# A nanobody against a *Saccharicrinis aurantiacus* pyrophosphohydrolase

The starting design is a 112-residue nanobody that sits against a loop-rich patch of its target, a (deoxy)nucleoside triphosphate pyrophosphohydrolase from *Saccharicrinis aurantiacus*. Nothing here has been tested at the bench: the structures and all effects on binding are computed.

Target sequence: MNEIHVSCAIIIKNDKILLAQRSINMQHPLLFEFPGGKIEENESPEESIQREIIEELSCTITIHEKLPLFRHNYNNRAIVLHPFICHIKTGTAVNLEHRQIVWSEFNKLSTFEWVEADIAIYEYLTEKYTTLKNECFKDDY

Starting nanobody: EVQLVESGGGLVQAGGSLRLSCVASGIDISIHVMAWYRQPPGNERDWVATIYRDETGYADSVKGRFTVSRDNAKNTLYLQMNSLEPEDTATYYCWDYNSKIWGQGTLVTVSS

Predicted starting complex, target first:
Amino acid sequence: MNEIHVSCAIIIKNDKILLAQRSINMQHPLLFEFPGGKIEENESPEESIQREIIEELSCTITIHEKLPLFRHNYNNRAIVLHPFICHIKTGTAVNLEHRQIVWSEFNKLSTFEWVEADIAIYEYLTEKYTTLKNECFKDDY
Amino acid sequence: EVQLVESGGGLVQAGGSLRLSCVASGIDISIHVMAWYRQPPGNERDWVATIYRDETGYADSVKGRFTVSRDNAKNTLYLQMNSLEPEDTATYYCWDYNSKIWGQGTLVTVSS
């Protein structure tokens, strides 16, 4: 089965997570996702997510943790998601490519219509909320 | 029960035009996110076009040639396909993102 590797960022600020809504001109339009994209040849997943966030949000990030890989199978290919817990390092997130960006509380993630491949990630985050809050959401962010 | 029924497919010469219809029942398409997909022979379904309220979006391969629209009074979604190419040969499906229901499909064959 052909594998496509994708990086994505779980950007946390003030106890909220940044979500991005796909534009009407994208495949799987109007669904919510974590920002990110396809990992390019000769690019590490970490390099990929740093690049994608600049391209999509015009800011830089610090990676705090790499989460487990999440695999989503379509009929003839698999999407392998490389999720990273991040904080904004420089700048402010500005929507450059999506229909909108939204800062969501952890307990409201299930209220969005999600890209199918990202569902396992937000479910993982929902179950881990208390642990992540204690490690990543300390008030100095 | 939600049903989506496509029609209007057929055999057409390259450079020709077709208009596909998707009649919906059990939903109000005027407030749903509706889309056309196509499945070329032996391939996966590919997104073609989306309509939501007054907004439309298109795959790069069909921009400028295809137009998605709807008639709310008839609860019907349309795809106007112009300047057809052999690569447009596929079974065309309508899709409702809100109810997650596919139509049965209508075959379009474009011959050179």
């Amino acid at each position: 089965m052909n594998e496509i590797h994708v990086s994505c960022a779980i950007i946390i600020k003030n106890d909220k997570i940044l979500l991005a809504q796909r534009s009407i001109n994208m495949q799987h339009p109007l669904l919510f996702e974590f920002p990110g994209g396809k990992i390019e040849e000769n690019e590490s997943p970490e390099e990929s997510i740093q690049r994608e966030i600049i391209e999509e949000l015009s800011c830089t990030i610090t990676i705090h943790e790499k989460l487990p890989l999440f695999r989503h199978n379509y009929n003839n290919r698999a999407i392998v998601l490389h999720p990273f817990i991040c904080h904004i390092k420089t700048g402010t997130a500005v929507n450059l490519e999506h229909r909108q960006i939204v800062w969501s509380e952890f307990n409201k993630l299930s209220t969005f219509e999600w890209v199918e491949a990202d569902i396992a990630i937000y479910e993982y985050l929902t179950e881990k909320y208390t642990t992540l809050k204690n490690e990543c959401f300390k008030d100095d962010y | 029960e939600v049903q989506l029924v496509e029609s209007g497919g057929g055999l057409v010469q390259a450079g020709g035009s077709l208009r596909l219809s998707c009649v919906a029942s059990g939903i109000d398409i005027s407030i749903h996110v509706m889309a056309w997909y196509r499945q070329p022979p032996g391939n996966e379904r590919d997104w073609v076009a989306t309509i939501y309220r007054d907004e439309t979006g298109y795959a790069d391969s069909v921009k400028g040639r295809f137009t998605v629209s709807r008639d709310n009074a008839k609860n019907t979604l349309y795809l106007q396909m112009n300047s057809l190419e052999p690569e447009d040969t596929a079974t065309y499906y309508c899709w409702d993102y809100n109810s997650k229901i596919w139509g049965q499909g209508t075959l379009v064959t474009v011959s050179s």

Residues are numbered sequentially along each chain, not by an antibody scheme. The binder's framework W47 lies along target N25, M26 and Q27, and its E44 touches target N76. In CDR2, T50 rests against target I24 and P29, Y58 hydrogen-bonds to the backbone of target N25, and E55 forms a salt bridge with target R99. V33 of CDR1 and Y52 of CDR2 both meet target L30, while Y97 of CDR3 leans on target P29.

## The surface around target P29 and L30

The first step combines T50→S in CDR2 with Y97→P in CDR3, and predicted binding is greatly improved. S50 keeps threonine's contacts with target I24 and P29, while P97 stays on target P29 and adds L31. Nearby, binder V33 reaches target P29, W95 settles against target H28, and Y37 hydrogen-bonds to that histidine's backbone. Both new side chains are smaller, which may let the surfaces close up, though neither can be credited alone. Both are carried forward.

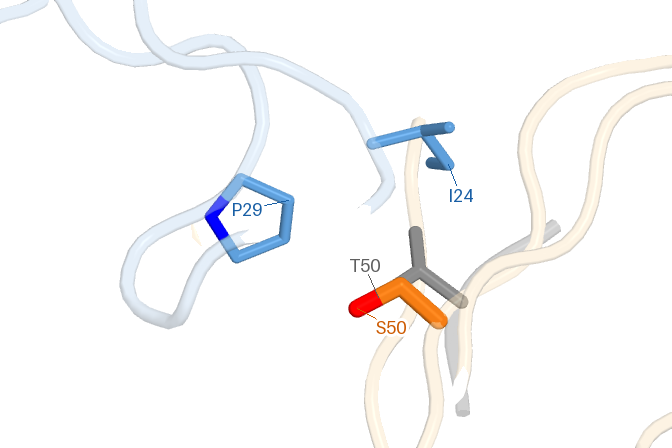
T50→S beside target I24 and P29, with the old side chain in gray, the new one in orange and target residues in blue. Each close-up shows one of several predicted models, with close polar atoms joined by dashes; only those that persist from model to model count as bonds in the text.

With V33→A in CDR1 and W95→K in CDR3, the modelled interaction gets weaker. Valine covered target P29 and L30, whereas alanine only grazes L30. Lysine finds no stable partner in place of tryptophan's contact with target H28. Although binder W47 gains target P29, P97 loses target L31, and the hydrogen bonds from binder Y37 and K100 to the target backbone at H28 and W114 disappear. Removing nonpolar surface probably loosens the whole patch, and the pair is dropped.

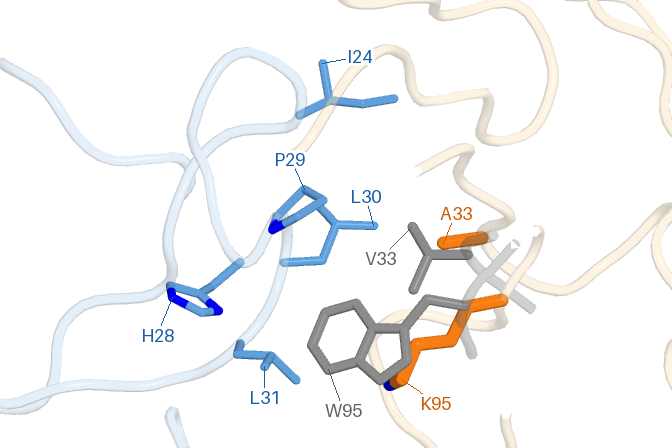
V33→A and W95→K, with target I24, H28, P29, L30 and L31.

N98→F, in CDR3, makes the design more likely to bind, by the model. Asparagine touched only target E113. Phenylalanine keeps that contact and extends to target L30 and L31, whose greasy side chains are natural partners for an aromatic ring. F98 joins S50 and P97 in the best design so far.

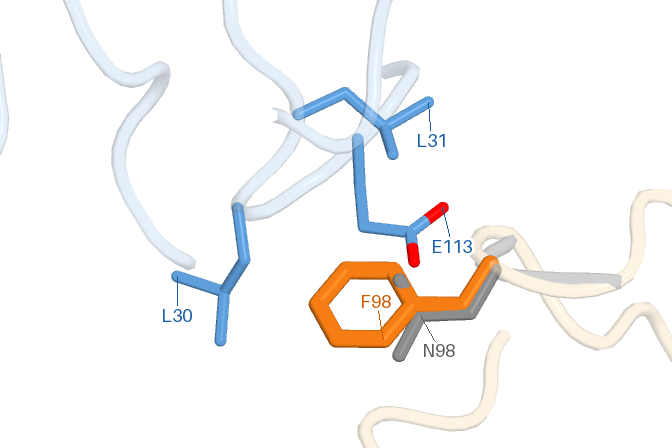
N98→F among target L30, L31 and E113.

Next come S50→T and F98→K, which sharply reduce predicted binding. The model cannot place this variant reliably, so there are no new contacts to read. Threonine puts a methyl group back beside target I24 and P29, and lysine puts a charge where the ring met the target's leucines. Either could be responsible, and neither is kept.

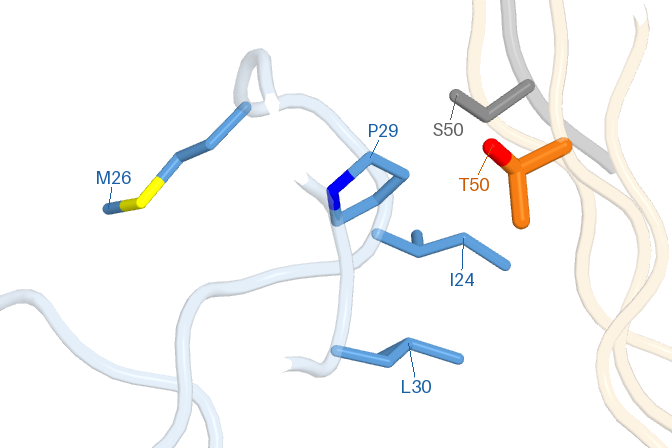
S50→T near target I24, M26, P29 and L30.

## CDR2 and CDR3 opposite target R99 and E113

The modelled interaction gets much weaker with E55→I in CDR2. In the best design so far, this glutamate lies against target I24 as well as pairing with target R99. Isoleucine might suit the first neighbour but has no charge for the second. No dependable binding arrangement emerges, which suggests that the salt bridge helps hold the nanobody in place.

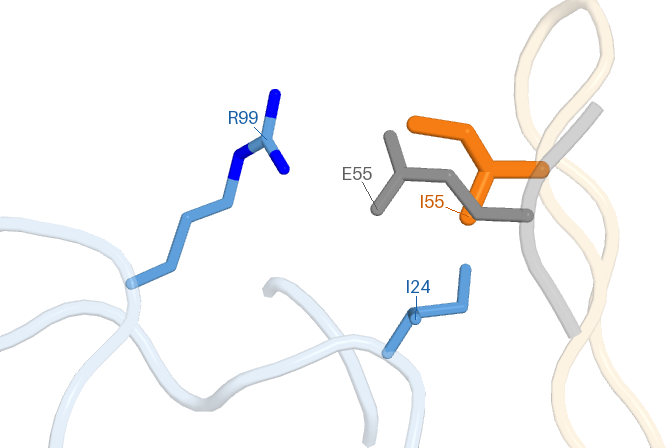
E55→I with target I24 and R99.

After F98→R, the design is less likely to bind, by the model. Arginine still touches target E113 and now forms a salt bridge with it, but it gives up phenylalanine's contacts with target L30 and L31. An exposed ion pair competes with water, and here it apparently does not repay the lost nonpolar packing. F98 stays.

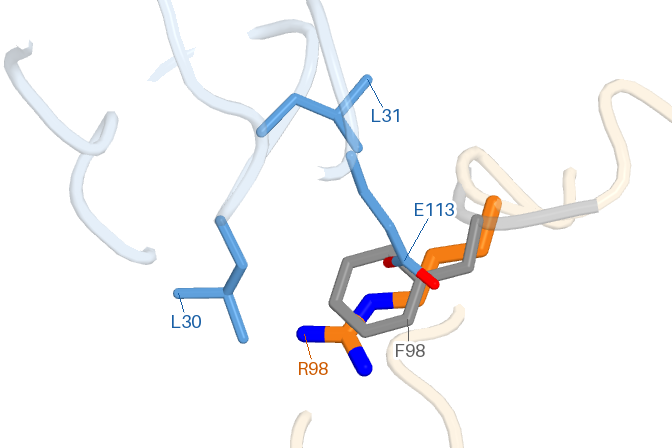
F98→R facing target L30, L31 and E113.

Pairing E55→L with F98→E leaves predicted binding greatly reduced. The variant's position on the target is too uncertain to interpret. Leucine cannot replace the salt bridge to target R99, and glutamate at 98 would bring a negative charge beside target E113 while removing the ring from the leucines. Both are plausible liabilities, and the pair is discarded.

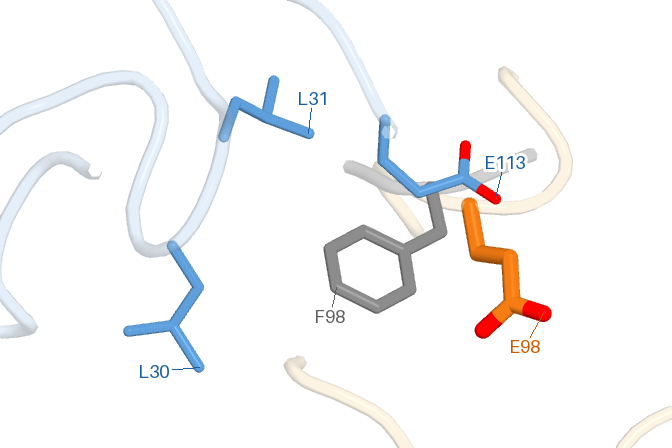
F98→E with target L30, L31 and E113, the variant laid onto the earlier design's pose.

E55→D shortens the side chain by one methylene, and the modelled interaction becomes much weaker. Like glutamate, aspartate touches target I24 and forms a salt bridge with target R99, so the contacts do not explain the drop. A shorter reach may strain the geometry. In any case, negative charge alone is not enough to satisfy the model here.

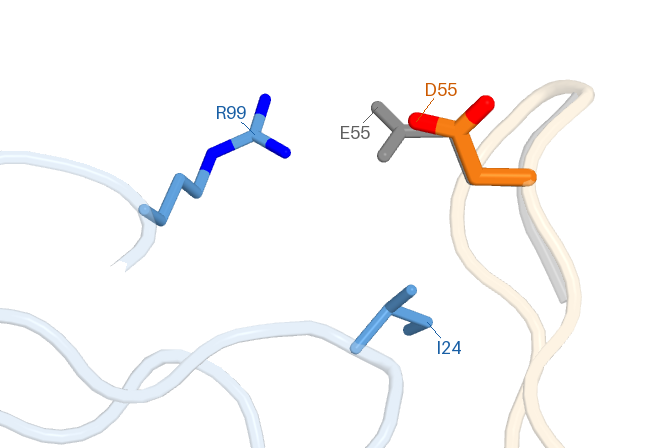
E55→D next to target I24 and R99.

When I51→T accompanies E55→D in CDR2, the design is far less likely to bind, by the model. Position 51 only brushes target I24, whether isoleucine or threonine. D55 remains against target I24 but this time lacks the salt bridge, and binder K100 loses its contact with target E116. Since aspartate was already costly alone, this says little about threonine. I51 and E55 are retained.

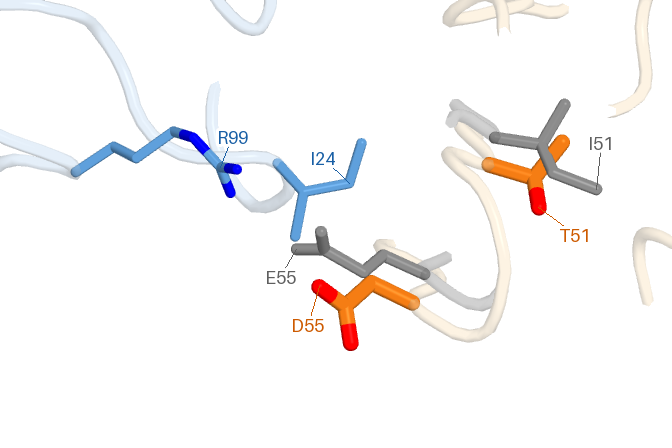
E55→D and I51→T, with target I24 and R99.

Predicted binding falls steeply with S50→T and F98→Y. No trustworthy complex is available to show what becomes of the contacts with target I24 and P29, or with target L30, L31 and E113. The substitutions add only a methyl and a hydroxyl. Threonine at 50 has now featured in two large losses, which makes it a suspect, though it was accompanied by another change each time.

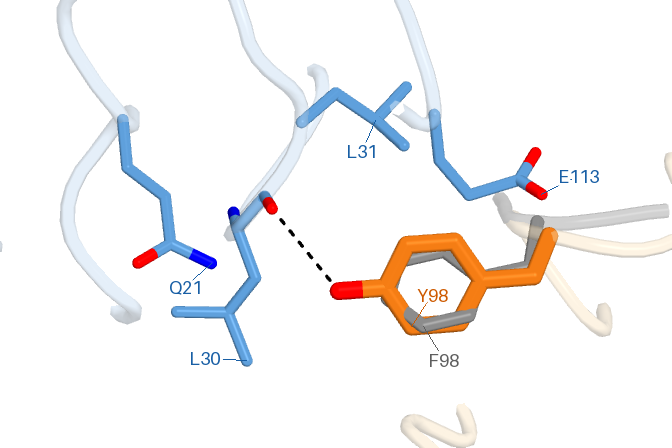
F98→Y with target Q21, L30, L31 and E113.

E55→Y makes the modelled interaction far weaker, and again the nanobody has no well-defined placement. Tyrosine offers a ring that could lie against target I24 or R99, and a hydroxyl that could hydrogen-bond, but neither appears to replace glutamate's carboxylate. E55 remains.

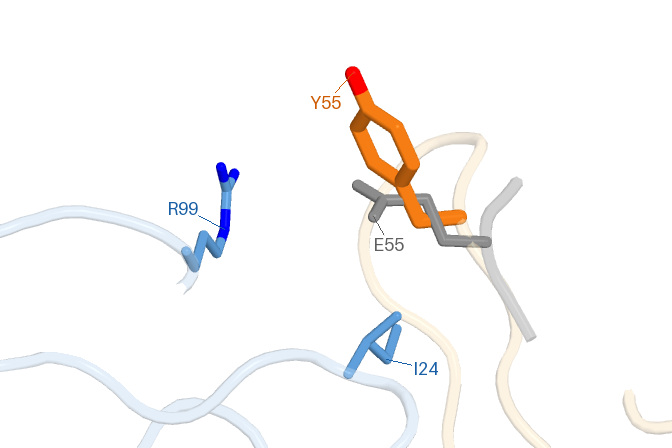
E55→Y alongside target I24 and R99.

## CDR2 and CDR3 along target I24 to L31

With P97→Y and F98→K together in CDR3, the design is much less likely to bind, by the model. Proline contacted target P29 and L31, whereas tyrosine meets target H28 and P29. K98 holds on to none of phenylalanine's partners, not even the oppositely charged target E113. Binder V33 and S50 both lose target P29, and Y37 loses its hydrogen bond to the target H28 backbone. Much of the first step's gain in contact is undone, perhaps because the bulky tyrosine props the surfaces apart, but lysine may share the blame. Neither is kept.

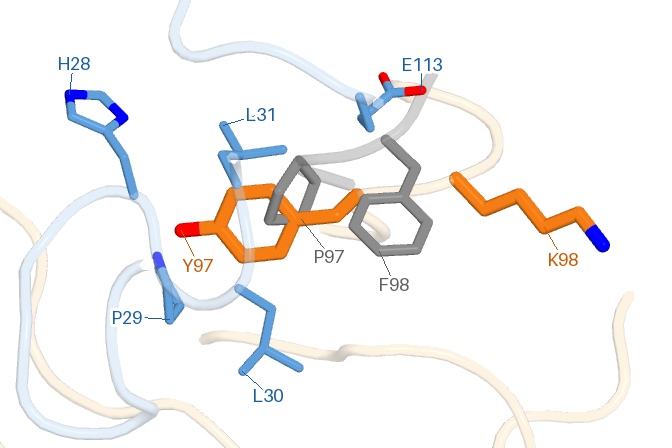
P97→Y and F98→K, with target H28, P29, L30, L31 and E113.

S50→H together with F98→K greatly reduces predicted binding. The model settles on no convincing arrangement, so any explanation is tentative. Histidine may be too large for serine's place against target I24 and P29, while lysine again removes the ring from the target's leucines. S50 and F98 stay.

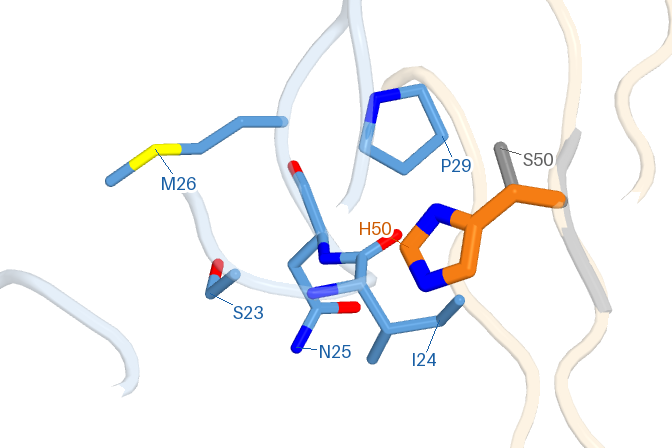
S50→H near target S23, I24, N25, M26 and P29, the variant laid onto the earlier design's pose.

I51→R is combined with F98→Y, and the modelled interaction gets stronger. Arginine, like isoleucine, makes only glancing contact with target I24. Tyrosine keeps target L31 and E113 but gives up L30, so the contacts do not account for the gain, and neither substitution can claim it alone. Tyrosine is evidently acceptable in this setting, which adds to the suspicion of T50 in their earlier pairing. R51 and Y98 enter the best design so far.

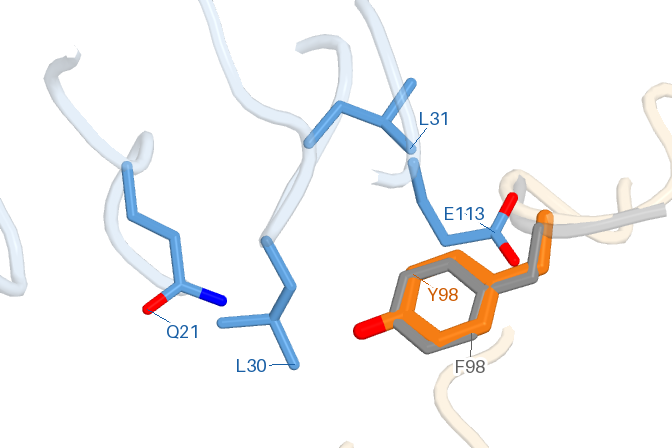
F98→Y amid target Q21, L30, L31 and E113.

Making Y52→V in CDR2 and K100→Y in CDR3 leaves predicted binding sharply reduced. Y52 rested on target L30, while K100 hydrogen-bonded to the backbone of target W114 and lay against target E116. The variant cannot be positioned with any assurance. Valine may be too short to reach the leucine, and tyrosine lacks the flexible, positively charged tip that suits a backbone carbonyl near an acidic residue. Their effects cannot be separated, and both are dropped.

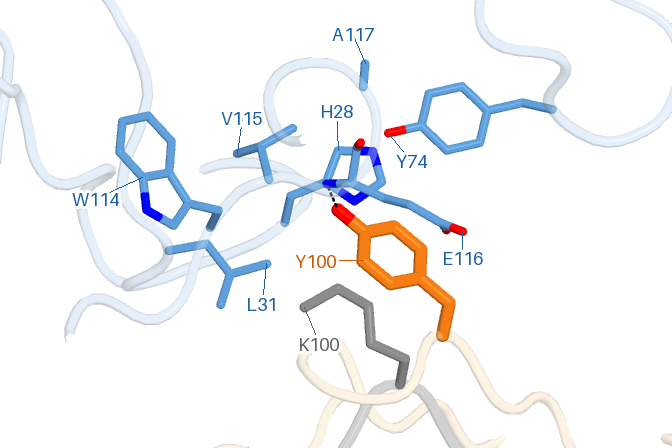
K100→Y with target H28, L31, Y74, W114, V115, E116 and A117.

## The whole interface

The best design overall carries T50→S, I51→R, Y97→P and N98→Y. Its predicted binding is greatly improved over the start, although the model is only moderately confident of the interface.

Final nanobody: EVQLVESGGGLVQAGGSLRLSCVASGIDISIHVMAWYRQPPGNERDWVASRYRDETGYADSVKGRFTVSRDNAKNTLYLQMNSLEPEDTATYYCWDPYSKIWGQGTLVTVSS

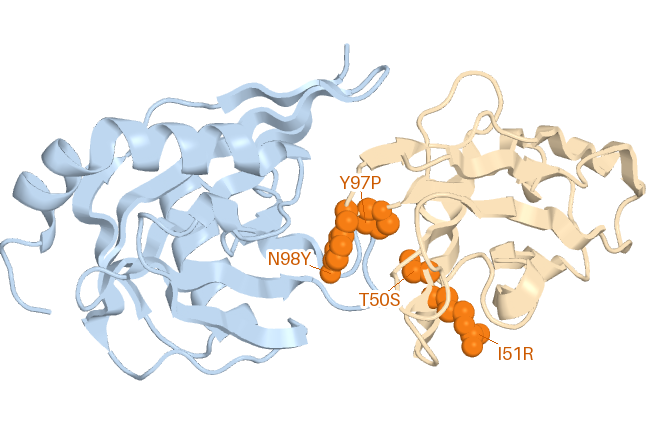
The final complex, with the target in pale blue, the binder in pale orange and the side chains that differ from the start as orange spheres.

The predictions favor a close, largely nonpolar fit over the target's stretch from I24 to L31. Binder V33, W47, Y52 and W95 provide much of the cover, with a small serine at 50 and a compact proline at 97 flanking target P29. Position 98 does best with an aromatic ring, phenylalanine or tyrosine, against target L31 and E113. Position 51 hardly engages the target and can accommodate arginine.

Polar contacts surround this patch. Binder Y37 hydrogen-bonds to the target backbone at H28, E44 at N76 and R77, and K100 at W114. The clearest preference is for glutamate at 55, opposite target R99, where every replacement tried, even aspartate, greatly weakens the modelled interaction.

The predictions also argue against trading the ring at 98 for a charge. Less certainly, because these changes came only in pairs, they disfavor extra bulk at 50 or 97, smaller side chains at 33 or 52, and the loss of W95 or K100.